Target, Pathogenicity locus (possibly one domain of it): MGFNLQEKQALLALKGVGPTVIQRFEEIGIHSLQQLAQHEVDDIANLVASMLRTTCWKNSPQARNAIGAAIELARTHPLVK
Starting antibody, VH then VL: VH: QVQLQQSGAELVKPGASVKLSCKASGYTFTDYYMYWVKQRPGQGLEWIGEIIHLLDRTNFNEKFKSKATLTVDKSSSTAYMQLSSLTSEDSAVYYCTRGYHFDYWGQGTLVTVSA VL: DIQMTQSPASLSVSVGETVTITCRASENINKRVAWYQQKQGKSPQLLVYAASNLADGVPSRFSGSGSGTQYSLKINSLQSEDFGSYYCQHRYKKPSTFGGGTKLEIK

Predicted starting complex, target first:
């Protein structure tokens, strides 16, 4: 299953985090803020690069900043234990 | 009720291996990655590593990379840690704990390495 | 690795006193600090996460504070059940490390 509505709304409020970033998280098997909080930026960037079989997204400063913002949101979010 | 139930105490000889278990219940196992922590008697806590069982990936404190192997059995919601080539330095209580904040801990497994 | 220098190593105090335990990180850890209580013979229990947030069920006499490299756990009006060991931990980057601990003993 994917992120729930409350989680999606929180993620979409972040600068640079749109539906494509959320889709990338879900495609590599990250479906909750609880899961997302437990990763580092490089973990996610490498997983997406492996899935896409390219390093373009992995090397994008915009993508890396978006991943970082999403992780920090998750680590401080009341729903994450 | 969240529970992390760890396997019983182990008394083992130097050079042997031991496999510790941590059975999780009361929550969605794949939402909370599993972490392992070492505590020698009267001493502090050391982070050993984590298993991201959703992705079949592990990360280790470099100190433990050649000592510990982490696995899971998703069907039984059980995490395992194998410790190899045991020495007296490995005598400790080993805890499993979950999630980014370590909000629940197992009761610990005492491993005693004695000739 | 980031070192967490915890002080004091031990304290002998009476019920009703106020206690402050400190941790200094070897670099800025941006409030990614947790505090744990470990009673004799038991596993650690989370008290505080993200420097200042109380975990569920933790009494309000516990509080965490700090920023940058300096962090504290404060226990107001100690109760008999508060004796034991306390550990700080950074969660800023891997590997996560713990402070050396503070043993809180009855006077």
């Amino acid at each position: 299953m994917g992120f729930n509505l409350q989680e999606k709304q929180a993620l979409l409020a972040l600068k640079g985090v749109g539906p494509t970033v959320i889709q990338r998280f879900e495609e590599i098997g990250i479906h909750s803020l609880q899961q997302l909080a437990q990763h580092e930026v490089d973990d996610i960037a490498n997983l997406v690069a492996s899935m896409l079989r390219t390093t373009c997204w992995k090397n994008s400063p915009q993508a890396r900043n978006a991943i970082g913002a999403a992780i920090e949101l998750a680590r401080t979010h009341p729903l994450v234990k | 009720q969240v529970q992390l139930q760890q396997s019983g105490a182990e008394l083992v000889k130097p050079g042997a291996s031991v496999k510790l278990s941590c059975k999780a219940s009361g929550y969605t196992f794949t939402d909370y990655y599993m972490y392992w922590v070492k505590q020698r008697p009267g001493q502090g806590l050391e982070w050993i590593g984590e298993i991201i069982h959703l992705l079949d990936r592990t990360n280790f404190n470099e100190k433990f990379k050649s000592k510990a192997t982490l696995t899971v059995d998703k069907s039984s919601s059980t995490a395992y840690m194998q410790l190899s080539s045991l020495t007296s330095e490995d005598s400790a209580v080993y805890y499993c704990t979950r999630g980014y904040h370590f909000d629940y801990w197992g009761q610990g497994t005492l491993v005693t390495v004695s000739a | 690795d980031i070192q967490m220098t915890q002080s004091p190593a031990s304290l002998s105090v009476s019920v009703g006193e106020t206690v402050t335990i400190t941790c200094r990180a070897s670099e800025n850890i941006n409030k990614r600090v947790a505090w744990y209580q470990q009673k004799q013979g038991k596993s650690p229990q989370l008290l505080v996460y993200a420097a200042s947030n109380l975990a569920d069920g933790v009494p309000s006499r516990f509080s965490g504070s700090g920023s940058g490299t300096q962090y504290s756990l404060k226990i107001n009006s100690l109760q008999s059940e508060d004796f034991g060991s306390y550990y700080c931990q950074h969660r800023y980057k891997k590997p996560s490390t713990f402070g050396g601990g503070t043993k809180l003993e009855i006077k």

The binder is an antibody Fv, and its residues carry the prefix H: or L: for the heavy or light chain. Residues without a prefix belong to the target. Numbering runs sequentially along each chain as shown, so it won't match the usual antibody schemes. The structures and binding effects described here were all computed, and none was measured in a laboratory.

The site is a mostly polar patch made of helices and the loops beside them. Gln34, Gln35 and Gln38 sit near its middle, with Ala37 among them. Acidic residues are scattered around it (Glu40, Asp43, Glu72), as are basic ones (Arg75, Lys81), and Leu47 and Leu79 offer small greasy spots.

In the starting model, the heavy chain covered the glutamines. H:Tyr32, H:Tyr33 and H:Tyr35 in CDR-H1 all hydrogen-bonded there, and H:Tyr100 in CDR-H3 lay against Ala37, Gln38 and Arg75. H:Arg57 in CDR-H2 rested on Leu47. The light chain added salt bridges from L:Arg32 to Glu72, L:Asp56 to Lys81 and L:Lys94 to Asp43.

## H:G99L

The first variant put leucine in place of H:Gly99, in CDR-H3, and a large predicted loss followed. The starting design therefore remained the best design so far. The glycine had made only slight contact with Gln34, Gln38 and Lys81. With leucine there, the model found no reliable way to dock the antibody, so there are no new contacts to compare. One plausible reason is size: glycine has no side chain, and leucine may have needed room that this tight spot lacked.

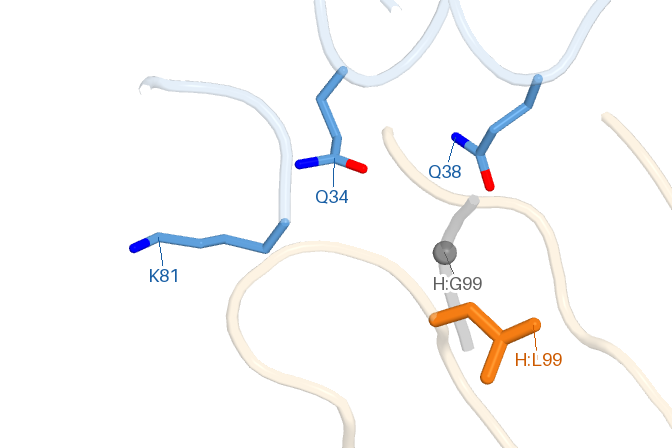
Close-up of H:G99L laid onto the earlier design's pose, with the old side chain in gray, the new one in orange and target residues Gln34, Gln38 and Lys81 in blue. In every panel, a dashed line is a polar contact in that particular model; only those that persist from model to model count as bonds in the text.

## H:Y100R

Next came H:Y100R, one residue along the same loop. It was predicted to be strongly deleterious, and the edit was dropped. H:Tyr100 had lain against Ala37, Gln38 and Arg75, a broad contact for a single side chain. The arginine variant gave no trustworthy docked model. Arginine is long and charged where tyrosine is aromatic, so the loss of the ring probably mattered.

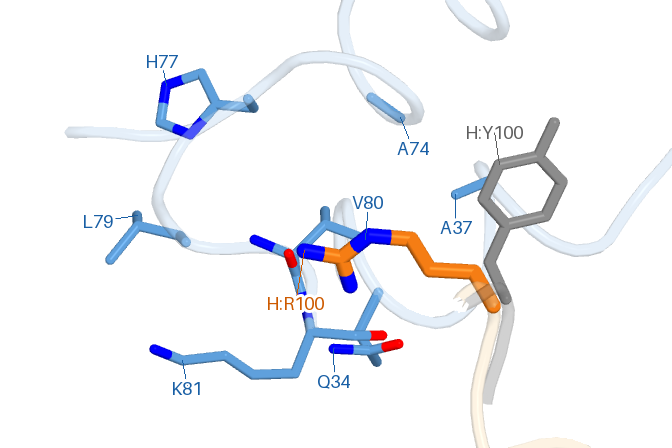
Close-up of H:Y100R laid onto the earlier design's pose, with target residues including Gln34, Ala37, Leu79 and Lys81.

## H:G99H

This variant returned to H:Gly99 and replaced it with histidine. The predicted effect was negative and large, so the starting design still stood. Again the slight glycine contacts with Gln34, Gln38 and Lys81 gave way to a model with no dependable placement. Histidine is polar and leucine is greasy, yet both fared badly, which fits the idea that bulk was the trouble here.

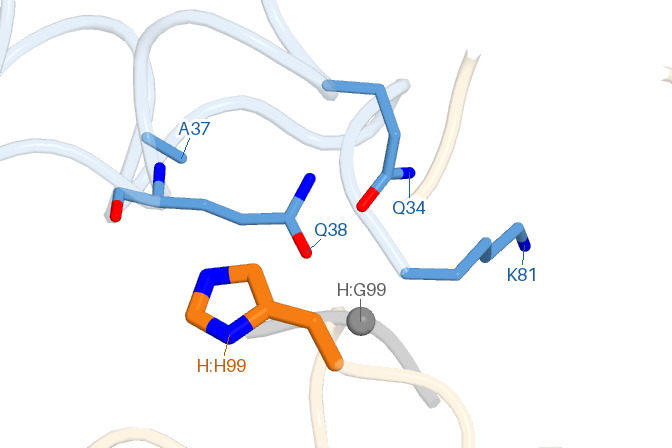
Close-up of H:G99H laid onto the earlier design's pose, with target residues Gln34, Ala37, Gln38 and Lys81.

## H:G99E

Glutamate was the third side chain tried at this glycine, and H:G99E too was predicted to be severely damaging. It was not kept. Lys81 lay close by, so an acidic residue might have been expected to find a partner, but the docking was once more too uncertain to show any contact. Any benefit from opposite charge was apparently not enough to offset the added size.

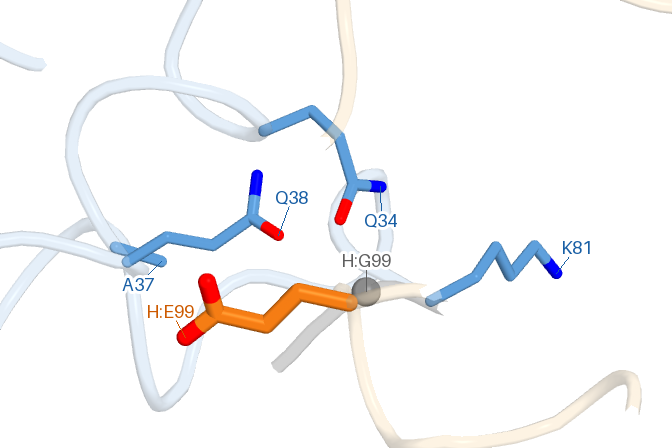
Close-up of H:G99E laid onto the earlier design's pose, with target residues Gln34, Ala37, Gln38 and Lys81.

## H:R57K

H:R57K exchanged one basic residue for another in CDR-H2. It brought a large predicted gain and became the best design so far. H:Arg57 had rested on Leu47, whereas H:Lys57 formed a salt bridge with Asp43. L:Lys94 gave up its own salt bridge with Asp43, so the acid had changed partners. Nearby, H:Leu55 came to rest on Asp43, H:Tyr33 hydrogen-bonded to Gln35, and H:Asp31 hydrogen-bonded to Ser32. Pairing opposite charges likely helped, though the size of the gain may also owe something to these wider shifts.

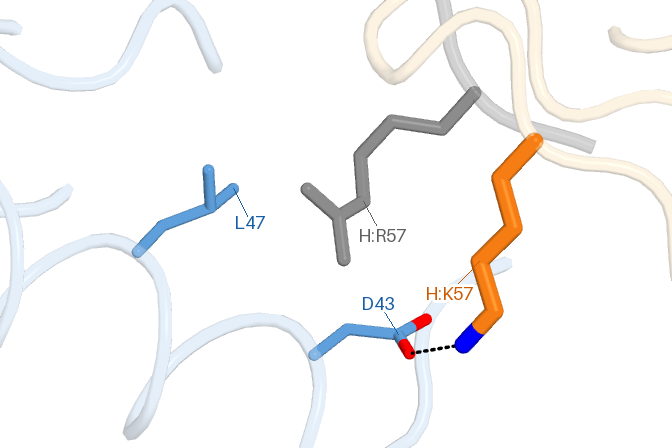
Close-up of H:R57K, with target residues Asp43 and Leu47.

## H:Y33K

Lysine then replaced H:Tyr33 in CDR-H1, and a plain predicted loss resulted, leaving the H:Lys57 design in place. H:Tyr33 had touched Gln35, Gln38 and His39, with side-chain hydrogen bonds to Gln35 and His39 and a backbone one to Gln38. H:Lys33 kept only Gln38, resting on it and hydrogen-bonding to its backbone. It also sat near Arg75, which carries the same charge. H:Asp31 and H:Tyr35 lost their hydrogen bonds to Gln38 as well. A likely reason is that the lysine's charge found no acidic partner.

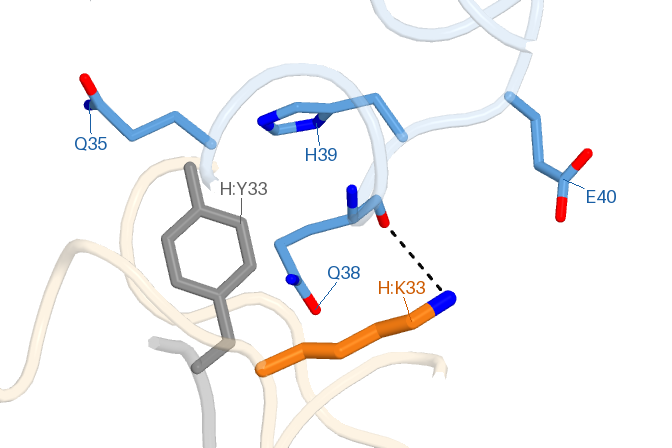
Close-up of H:Y33K, with target residues Gln35, Gln38, His39 and Glu40.

## H:Y100S

Serine at H:Tyr100 was predicted to be highly damaging, and the variant was set aside. The tyrosine's contacts with Ala37, Gln38 and Arg75 were the same as in the starting model, and with serine no docked arrangement could be trusted. Serine keeps a hydroxyl but has no ring and much less surface. That points to the aromatic bulk, more than the hydroxyl, as the useful part.

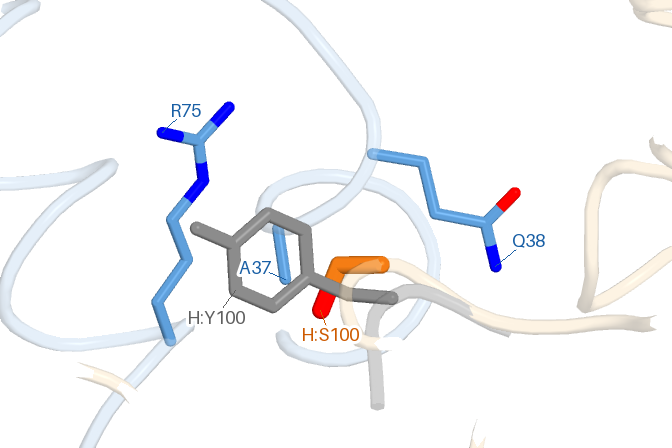
Close-up of H:Y100S, with target residues Ala37, Gln38 and Arg75.

## H:Y32L

In CDR-H1, H:Y32L was predicted to be advantageous by a plain margin, and it was carried forward on top of H:R57K. H:Tyr32 had both rested on Gln34 and hydrogen-bonded to it. H:Leu32 kept the packing and gave up the hydrogen bond. Around it, H:Leu54 settled on Leu47 and H:His101 on Arg75, while H:Tyr33 lost its contacts with Gln35. Leucine has no polar group that needs a partner, which may have made this position easier to satisfy, but the contacts alone don't settle the matter.

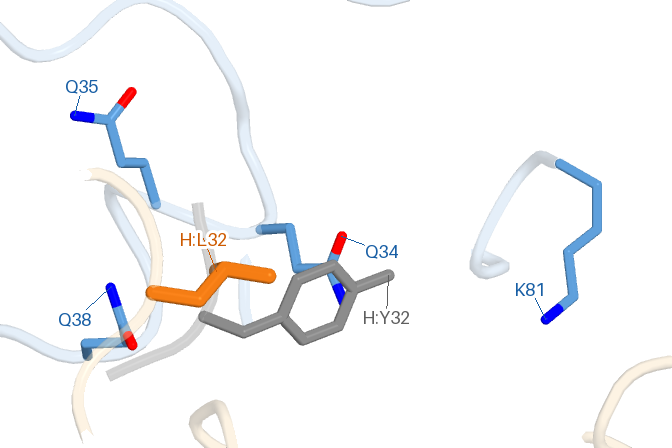
Close-up of H:Y32L, with target residues Gln34, Gln35, Gln38 and Lys81.

## H:Y33K, on the new background

The same lysine edit was tried again, now alongside H:Leu32 and H:Lys57. The predicted effect was negative once more, and the edit was not adopted. H:Tyr33 had rested on Gln38 and His39 and hydrogen-bonded to His39. H:Lys33 held on to Gln38 alone. L:Lys94 picked up a salt bridge with Glu40, but the variant still came out behind. As before, the new lysine itself had no acidic partner, which is a reasonable explanation for the loss.

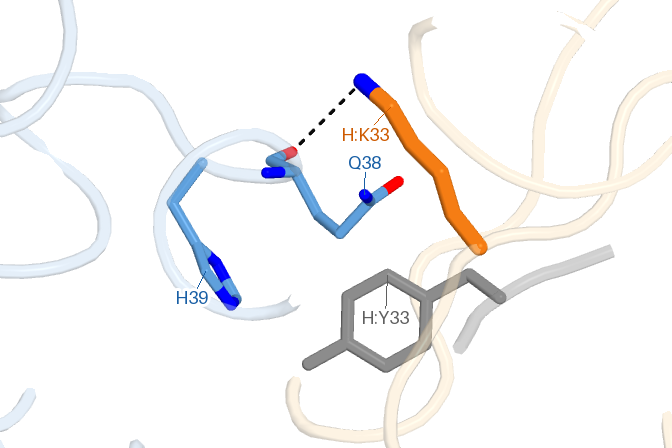
Close-up of H:Y33K in the later design, with target residues Gln38 and His39.

## L:A55F

Attention moved to the light chain, where L:A55F in CDR-L2 was predicted to be neutral. The best design so far stayed as it was. L:Ala55 had no lasting contact with the target, and L:Phe55 reached Leu79 and rested on it. Two greasy side chains meeting would normally look favorable, but at this edge of the site the extra contact brought no clear predicted benefit.

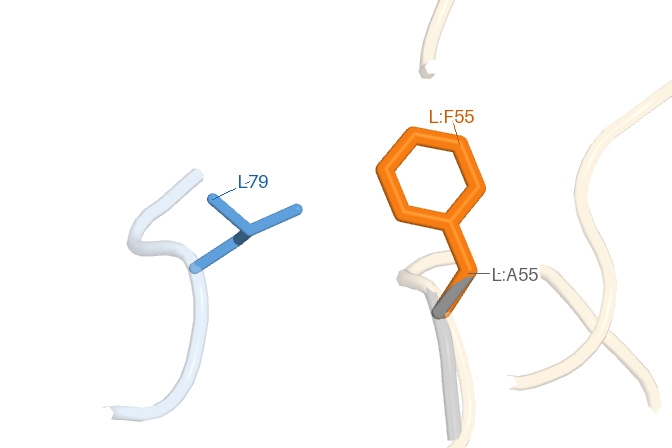
Close-up of L:A55F, with target residue Leu79.

## H:H53P

Proline in place of H:His53, in CDR-H2, gave a predicted loss, and the edit was rejected. Neither the histidine nor the proline held a steady contact with the target. The change showed up next door: H:Leu54 came away from Leu47, and H:Leu55 from Asp43. Proline restricts the backbone, so it may have disturbed the loop that presents those two leucines.

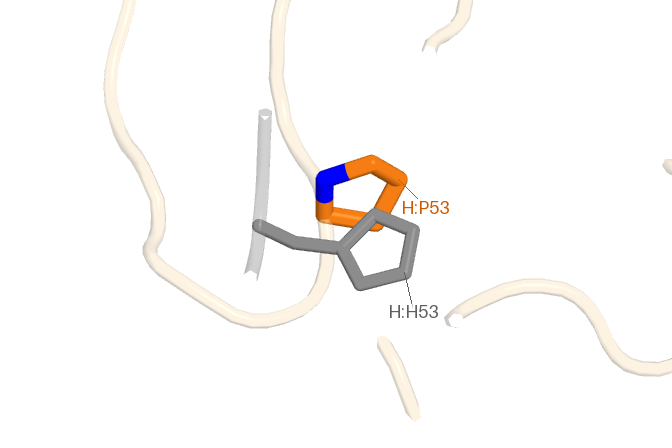
Close-up of H:H53P, where no target residue is close enough to be drawn.

## H:Y100S, on the new background

Serine at H:Tyr100 was also tested again, this time in the improved design. It was predicted to be deleterious, though less severely than before, and the tyrosine stayed. This time the model did dock with confidence, so the contacts could be compared. H:Ser100 touched only Gln38, with Ala37 and Arg75 no longer covered by this side chain. H:His101 left Arg75, and L:Arg32 traded its salt bridge with Glu72 for packing on Arg75. Serine is probably too small to do the tyrosine's work.

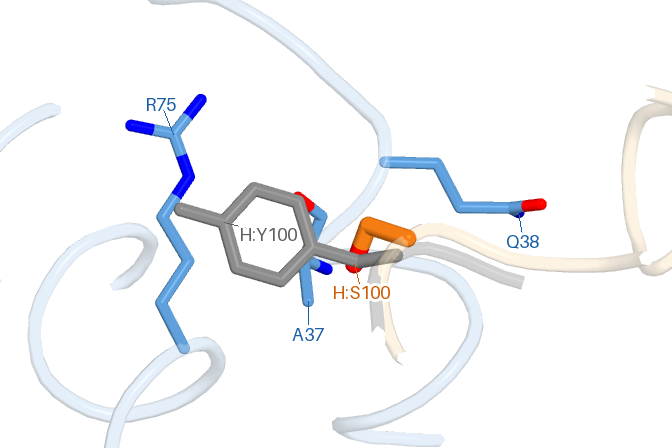
Close-up of H:Y100S in the later design, with target residues Ala37, Gln38 and Arg75.

## L:K94R

L:K94R, in CDR-L3, was tolerated, with no meaningful predicted change, so it was not taken up. L:Lys94 had only brushed Glu40, while L:Arg94 rested on it and formed a salt bridge. The charges suit each other, yet the stronger-looking contact did not improve the prediction. A salt bridge at an exposed rim often has to compete with water, which may be why.

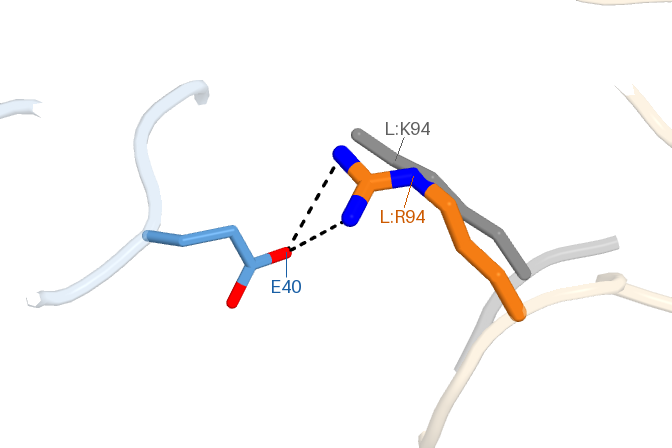
Close-up of L:K94R, with target residue Glu40.

## L:N30W

Tryptophan at L:Asn30, in CDR-L1, was predicted to be damaging, and the best design so far was unchanged. The asparagine had made only marginal contact with Glu72, and the tryptophan made no steady contact at all. So little was lost here that the contacts don't really explain the result. The large side chain may simply have been awkward to accommodate.

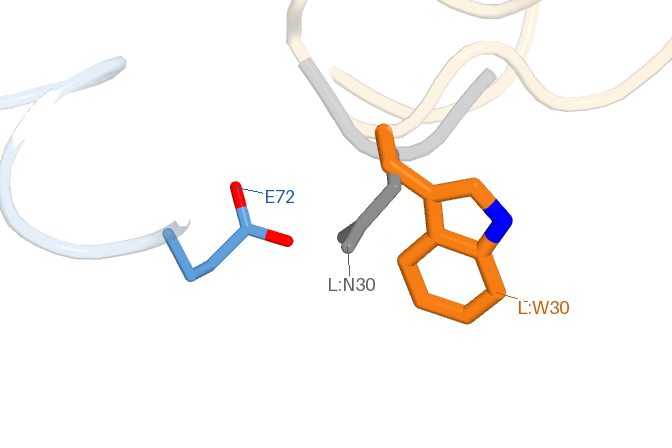
Close-up of L:N30W, with target residue Glu72.

## H:D31N

H:D31N, in CDR-H1, had a neutral predicted effect and was not carried forward. H:Asp31 had hydrogen-bonded to His31, rested on Gln35 and used its backbone to hydrogen-bond to Gln38. H:Asn31 kept the last two contacts and swapped the first for a hydrogen bond to Gln35. Asparagine is close to aspartate in size and still polar, so the negative charge seems not to have been essential.

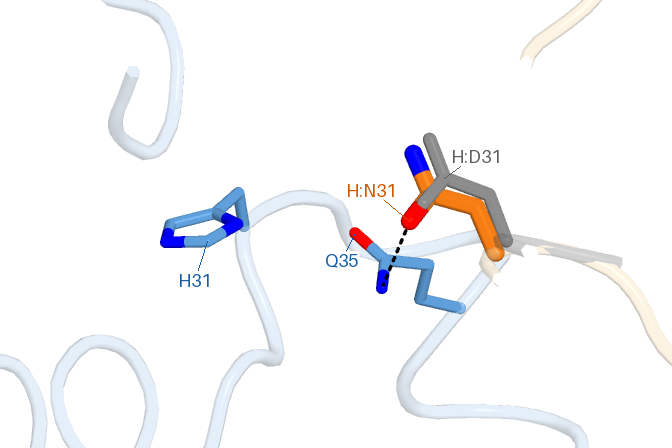
Close-up of H:D31N, with target residues His31 and Gln35.

## H:Y33V

Valine at H:Tyr33 was predicted to be neutral, and the tyrosine was retained. H:Val33 kept the backbone hydrogen bond to Gln38 and still rested on that residue, but it lost both contacts with His39. H:Leu54 partly made up for this by reaching Ile30 and His39. Unlike lysine, valine brings no charge that needs a partner, which may be why it was the easier replacement.

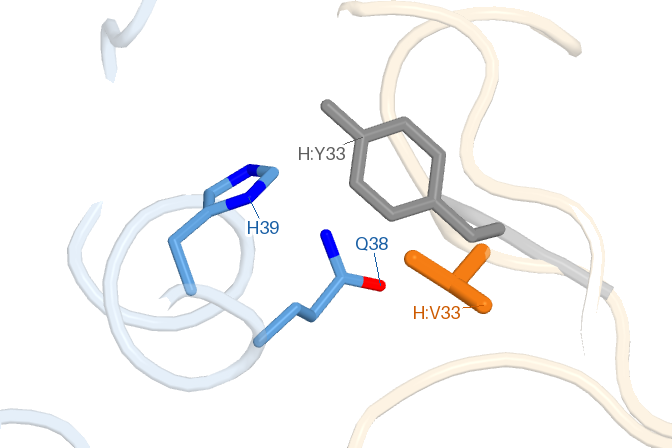
Close-up of H:Y33V, with target residues Gln38 and His39.

## H:Y100K

H:Y100K brought a large predicted loss and was discarded. H:Tyr100 had still been covering Ala37, Gln38 and Arg75, and with lysine the model offered no believable docking. Like arginine and serine before it, lysine lacks the aromatic ring, the simplest shared explanation for all three.

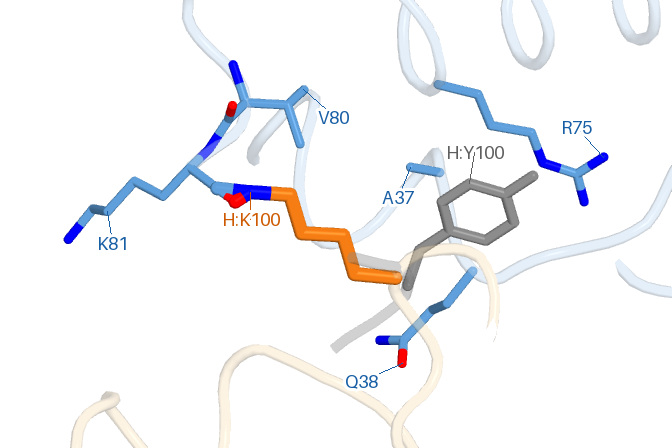
Close-up of H:Y100K, with target residues including Ala37, Gln38, Arg75 and Lys81.

## The final design

The overall best was the starting antibody with H:R57K + H:Y32L, predicted to bind far better than the start.

Final antibody, VH then VL: VH: QVQLQQSGAELVKPGASVKLSCKASGYTFTDLYMYWVKQRPGQGLEWIGEIIHLLDKTNFNEKFKSKATLTVDKSSSTAYMQLSSLTSEDSAVYYCTRGYHFDYWGQGTLVTVSA VL: DIQMTQSPASLSVSVGETVTITCRASENINKRVAWYQQKQGKSPQLLVYAASNLADGVPSRFSGSGSGTQYSLKINSLQSEDFGSYYCQHRYKKPSTFGGGTKLEIK

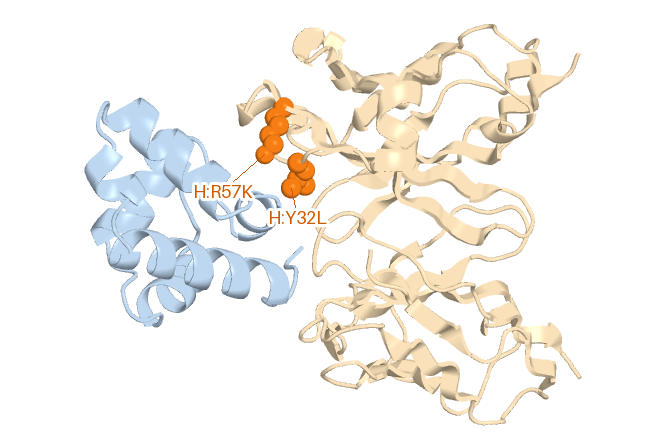
The whole final complex, with the target in pale blue, the binder in pale orange and the side chains that differ from the start as orange spheres.

## What this target wants from a binder

The predictions favor a heavy chain that covers the glutamine-rich helix, with an aromatic residue at its center. H:Tyr100 is the clearest case: arginine, lysine and serine were all predicted to be worse there. H:Gly99 beside it is best left alone, since leucine, histidine and glutamate all brought large predicted losses.

At H:57, lysine is favored for its salt bridge with Asp43. At H:32, leucine is favored over tyrosine for resting on Gln34, although neighboring contacts shifted too. H:33 accepts tyrosine or valine, but lysine was predicted to be harmful in both backgrounds. H:31 can be aspartate or asparagine. H:Leu54 and H:Leu55 meet Leu47 and Asp43, and although neither was edited directly, proline at H:53 cost both contacts and is best avoided.

The light chain plays a supporting role, with L:Arg32 pairing with Glu72 and L:Tyr49 resting on Pro78 and Leu79, though neither was tested by an edit. Adding contacts at the rim earned little: phenylalanine at L:55 and arginine at L:94 were merely tolerated, and tryptophan at L:30 was predicted to hurt.